# Mutating a minibinder against an archaeal winged helix protein

The target is a winged helix DNA-binding domain-containing protein from Archaea.

Target sequence: MEKFVEETLPIPRELDPVLMNPKRFLIASLLYMLGPQTMSFIQKALKIPWGPLYTHLKRMEDEGYVRTRRVITPLGPRTMIELTERGIEAYKRLLNELQKITSLHMNSQRLGR

Starting binder sequence: MKKLTKEEYYYYFYPALLAKVFKRGKELAKKEGDDNEPKLKRALKKLVEEGILAEIIEAIENPDSDPAKLLELAAKAREEIEKEFE

Folding the sequences together gives this model.
């Protein structure tokens, strides 16, 4: 075992606190990957209880990252959730910052191992 | 610059791992001409049906979980996505 196990690592200063929550990160990921989805689809995909799911979506909506849309289908109206343009840009920015962490990990393994 | 424990470093690293998996899926859909992304959507629906995304949340949020579990889940997700484009 290494005698000195503690490391100083740079953390990107611009990790979005709204999107770094694990549930909100995966909500944004699903919407980015699949486009607009129903609240029911998101709930089933992540198995988040309805109350907390609404709270997470409201938090994202308050930040301007998602919006709701009413859609008329043959089976009646449905509420769709989608990323806004601001939300797409925030998510892509977060992905870029997260890649910096991955790159530092790979370099550390090459140099230090 | 903030000094991190090993556990804090892995906490930040694991979202980056998932980001790579999802970006790979978008790249494959674009490359293969998956218009409106039906192949990507099928892959993600399989991940949903298998409970993989819910397990990922559970692994990230449980301080006692084995970090190797998240790597395993991310690899499984990547495999399912890539399989749709073979």

Nothing here is measured: every structure and every outcome is a computed prediction.

## Y9K+K20R

The starting binder is the first parent sequence. In its helix 1, Y9 rests against target L9 and hydrogen bonds to target H105, while K20 touches target T102. The mutated complex is predicted to be much looser.

Binder R20 still reaches target T102, but K9 finds no lasting partner, and binder L40 loses target M33. Removing the aromatic ring is a plausible cause in this pose.

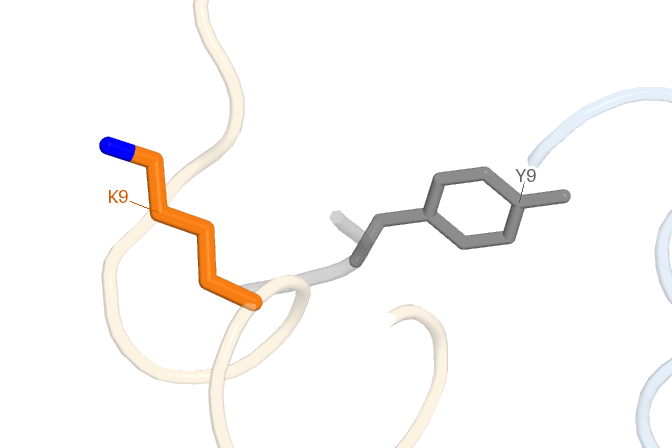
Y9K, with the old binder overlaid on the new pose, the old side chain gray and the new one orange; target residues, blue in close-ups, are too distant to appear here. Throughout, dashed lines are the polar contacts of just the one model drawn; some don't hold up in repeat predictions, and the text doesn't count them.

## A16V+L18K+K23F

Along binder helix 1, A16, L18 and K23 touch target L98, F25 and L95, respectively. Compared with the parent sequence, the variant shows a large loss of predicted affinity.

It cannot be placed reliably on the target. One suspect is L18K, which would bring a charge to a hydrophobic surface.

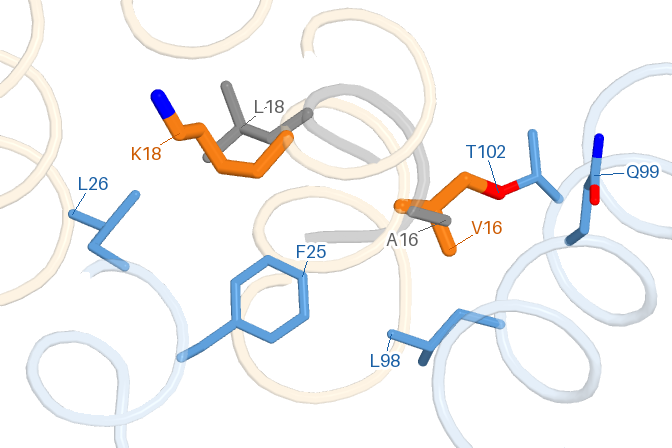
A16V and L18K with target F25, L26, L98, Q99 and T102.

## P15K+V48I

Binder P15 in helix 1 sits against target F25 and L98, and V48 in helix 2 meets target A45. The variant is modelled as a far worse binder than the parent sequence.

Binder K15 keeps those neighbours and hydrogen bonds to the backbone of target M20, while binder I48 adds target F41. Binder K20 loses target T102. Partly burying a lysine may cost more than the added contacts repay.

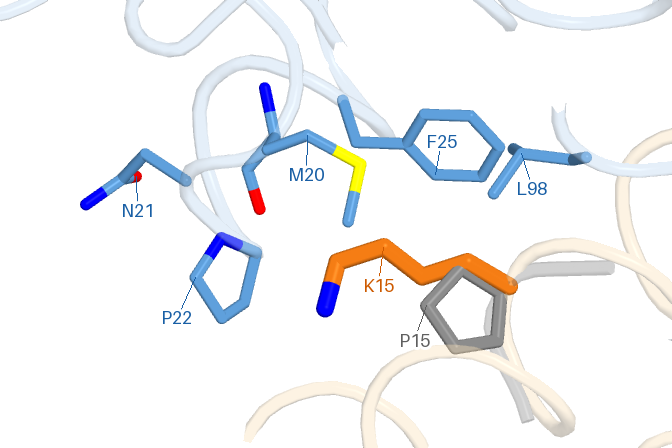
P15K with target M20, N21, P22, F25 and L98.

## P15V+L18F

Binder P15 and L18, a helical turn apart, both lean on target F25. Predicted affinity goes down.

Binder V15 trades target L98 for M20, and binder Y11 and A19 gain contacts, but F18 only grazes target F25. The rigid ring may fit less well than leucine.

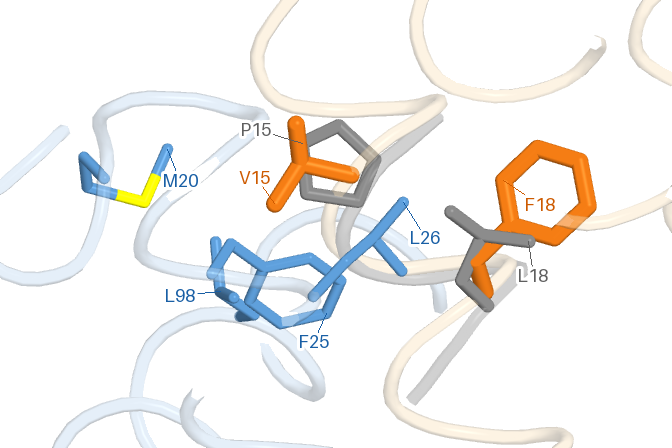
P15V and L18F beside target M20, F25, L26 and L98.

## E37D+L53E

Binder loop residue E37 just brushes target M33, whereas L53 in helix 3 nestles against target L30 and L46. Expected affinity is severely compromised.

No dependable bound arrangement emerges. L53E is the likelier cause, since a carboxylate between leucines would shed water without gaining a polar partner.

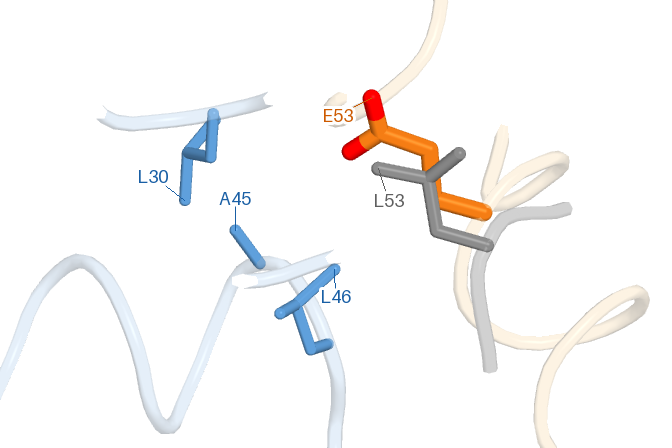
L53E with target L30, A45 and L46.

## F22N+K23H

In binder helix 1, F22 spans target L26, S29 and M33, and its neighbour K23 touches target L95. The modelled complex is much looser than with the parent sequence.

Binder N22 retains only target M33. Binder H23 keeps target L95 and adds a hydrogen bond to target Q99, which apparently cannot replace the lost aromatic packing.

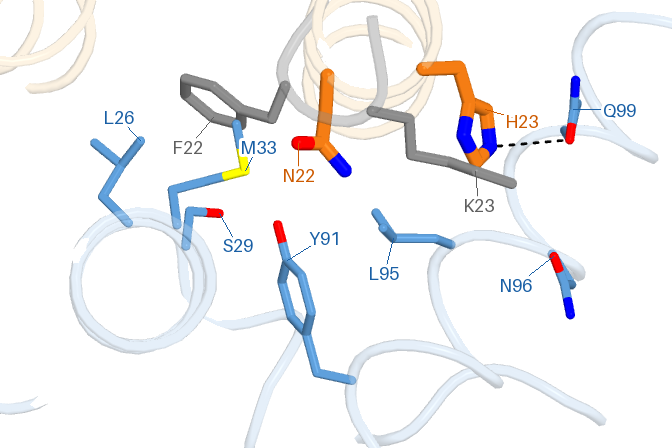
F22N and K23H with target residues including L26, S29, M33, L95 and Q99.

## L4F+A54F

L4, in the binder's N-terminal loop, contacts target L9, and A54 in helix 3 contacts target K47. The variant shows a loss of computed affinity.

Binder F4 adds target I11 and F54 stays on target K47, while binder K20 leaves target T102. These contacts do not clearly explain the decline.

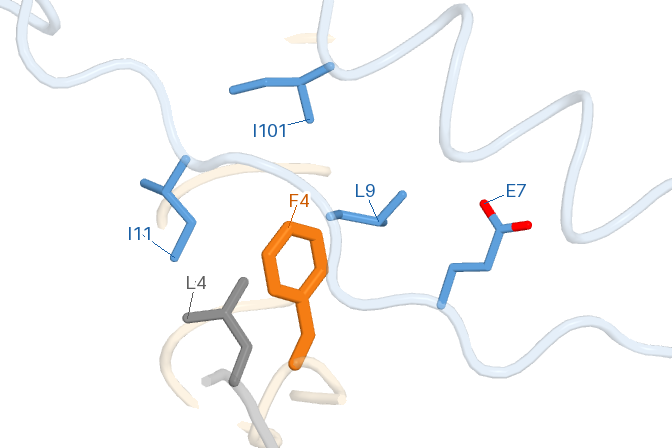
L4F near target E7, L9, I11 and I101.

## L4V+K23L+L44E

Binder L4 touches target L9, binder K23 touches target L95, and L44 in helix 2 lies against target M33 and L34. This variant is predicted to bind far worse than the parent sequence.

Its placement is too uncertain to read contacts from. L44E, which would aim a charge at a greasy patch, is the most suspicious mutation, though it is not tested alone.

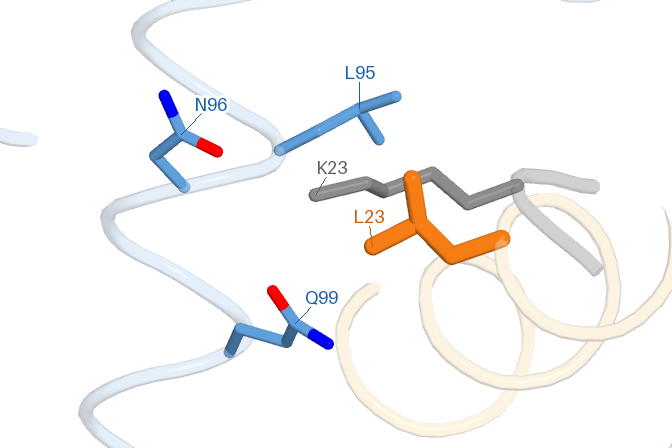
K23L with target L95, N96 and Q99.

## L40R+L44I

In binder helix 2, L40 and L44 share target M33, and L44 also meets target L34. Predicted affinity falls.

Those contacts survive, and binder R40 adds a hydrogen bond to the backbone of target M33, so the reason is unclear. The cost of desolvating arginine or the altered shape of isoleucine might contribute.

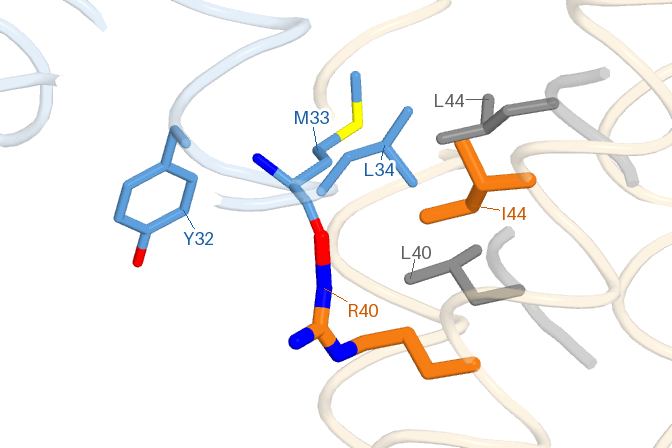
L44I and L40R beside target Y32, M33 and L34.

## A16F+L53F+A54S

The parent sequence is still the starting binder, with A16 on target L98, L53 on target L30 and L46, and A54 on target K47. Expected affinity improves, and this variant becomes the parent sequence.

Binder F16 covers target L98, Q99 and T102, F53 moves to target L26, and S54 keeps target K47. The binder also repositions: its K45 reaches target F41, and its E49 forms a salt bridge with target K44. Meanwhile, binder Y9, A19 and K20 lose their packing against target H105, L95 and T102, respectively. The larger rings may fill the interface better, but no single mutation can be credited.

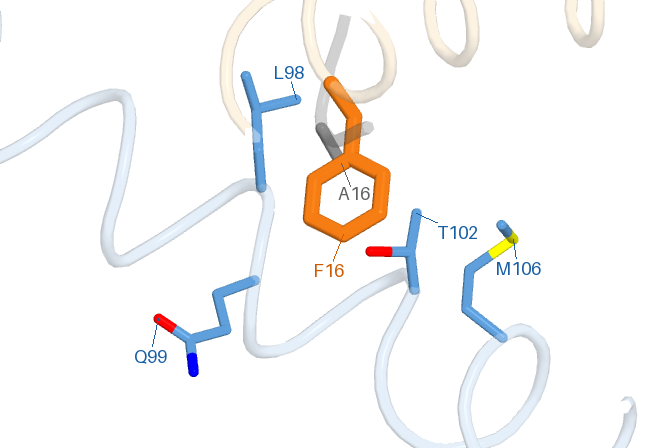
A16F with target L98, Q99, T102 and M106.

## K20F+V48I

Binder K20 now only skims target R113, while V48 sits among target F41, K44 and A45. The complex is predicted to be much looser than with the new parent sequence.

Binder F20 reaches target T102, but binder I48 loses target K44. The binder's E49 salt bridge also disappears, along with its K45 and P15 contacts. Both variants containing V48I fare badly, hinting that extra bulk there disturbs helix 2, although each carries another mutation.

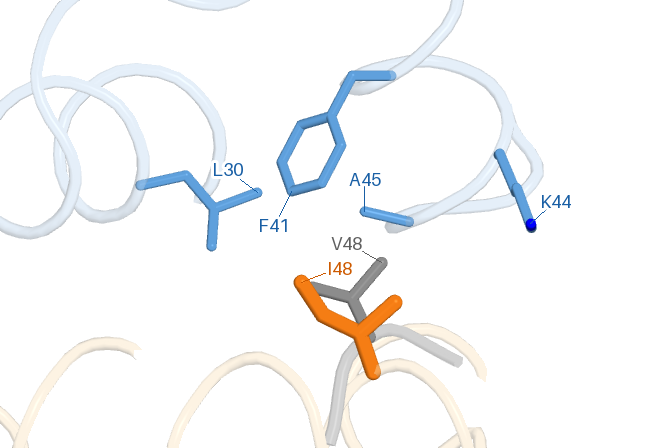
V48I among target L30, F41, K44 and A45.

## L4M+E37I

Both binder loop residues are marginal: L4 grazes target F4 and I11, and E37 grazes target M33. Relative to the parent sequence, there is a large loss of predicted affinity.

Binder M4 has no stable contact, and I37 remains peripheral. The binder shifts, gaining some packing elsewhere but losing its E49 salt bridge and the contact of F53 with target L26. The harm may therefore be indirect.

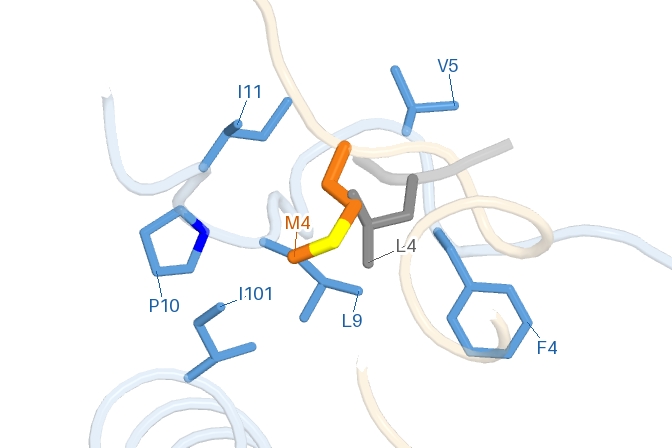
L4M with target F4, V5, L9, P10, I11 and I101.

## E8Q+E61R

Binder E8 in helix 1 has no regular partner, while E61 in helix 3 touches target P22 and forms a salt bridge with target K23. The variant is computed to be a far worse binder than the parent sequence.

Binder Q8 stays uninvolved, and R61 puts a positive charge next to target K23. Swapping attraction for repulsion is the likely explanation.

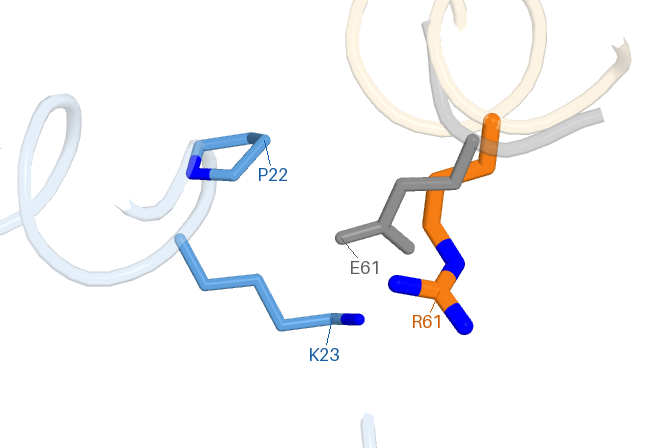
E61R beside target P22 and K23.

## P15V+K23L

In the parent sequence, P15 touches target F25, and binder K23 has no persistent contact. Predicted affinity goes up, and both mutations are carried forward.

Binder V15 fits against target M20, N21, P22 and F25, while L23 meets target L95 and Q99. Binder Y11 and F22 gain target P22 and L26, respectively. Broader nonpolar packing along helix 1 probably helps. Both mutations appear in earlier losing variants, so their companions or the earlier pose may account for those losses.

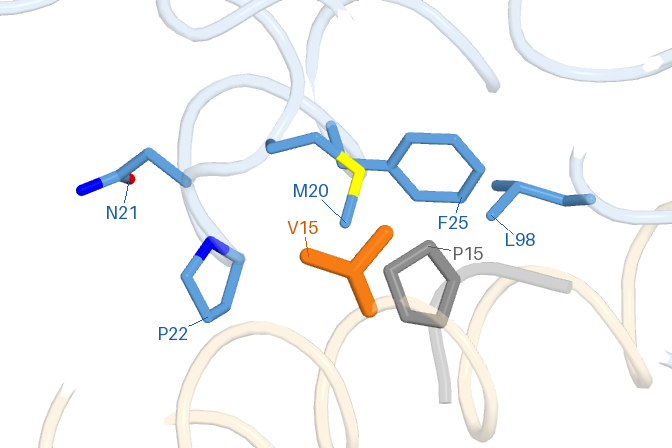
P15V with target M20, N21, P22, F25 and L98.

## Y9A+E61D

Binder Y9 now lies against target I11, and E61 pairs with target K23. Modelled affinity is improved, making this the parent sequence.

Binder A9 makes no lasting contact, and the shorter D61 preserves the salt bridge. Binder L18 gains target L26, and F53 takes over target L30 from binder F22 and V48, the latter also losing target K44. The central packing may settle more favorably. Unlike in the Y9K variant, the tyrosine being removed no longer engages target H105, which could make it expendable.

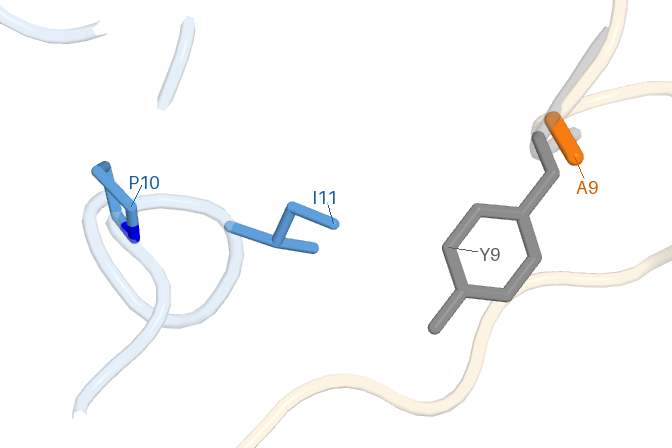
Y9A near target P10 and I11.

## K26L+I57L

Binder K26 in helix 1 rests on target Y32, and I57 in helix 3 touches target K23 and L26. The complex is predicted to be about as tight as with the parent sequence, which is retained.

Binder L26 adds target M33, and L57 adds target P22, L46 and I48. Touching more residues brings no evident benefit here, though opposing effects could be cancelling.

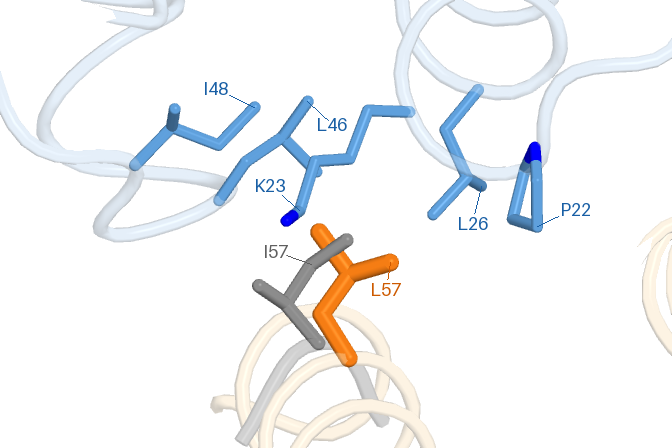
I57L with target P22, K23, L26, L46 and I48.

## The resulting binder

The best design carries Y9A+P15V+A16F+K23L+L53F+A54S+E61D. It is predicted to bind far better than the starting binder, and its interface is modelled with confidence.

Final binder sequence: MKKLTKEEAYYYFYVFLLAKVFLRGKELAKKEGDDNEPKLKRALKKLVEEGIFSEIIEAIDNPDSDPAKLLELAAKAREEIEKEFE

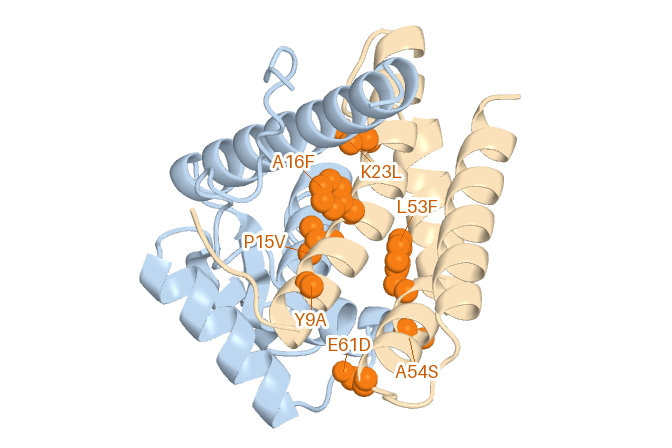
The whole final complex, with the target pale blue, the binder pale orange and side chains that differ from the start as orange spheres.

## What this target wants from a binder

The predictions favor a continuous hydrophobic face on binder helix 1. That means valine at 15 against target M20, P22 and F25, an aromatic at 16 against target L98 and I101, and leucine at 18 and alanine at 19 around target F25. Farther along, F22 covers target L26, S29 and M33, and L23 meets target L95 and Q99.

On the binder's other helices, they favor leucine at 44 for target M33 and L34, compact valine at 48 for target F41 and A45, and a large hydrophobe at 53 for target L26 and L30. Position 57 appears to accept isoleucine or leucine, and position 61 is best kept acidic to pair with target K23.

The predictions disfavor variants with charges at binder positions 15, 18, 40, 44 or 53, a small polar residue at 22, isoleucine at 48 or a positive charge at 61. Variants altering positions 4, 20 or 37 also consistently lose ground. Because every variant combines mutations, these preferences are inferences, and they may change when the binder's pose does.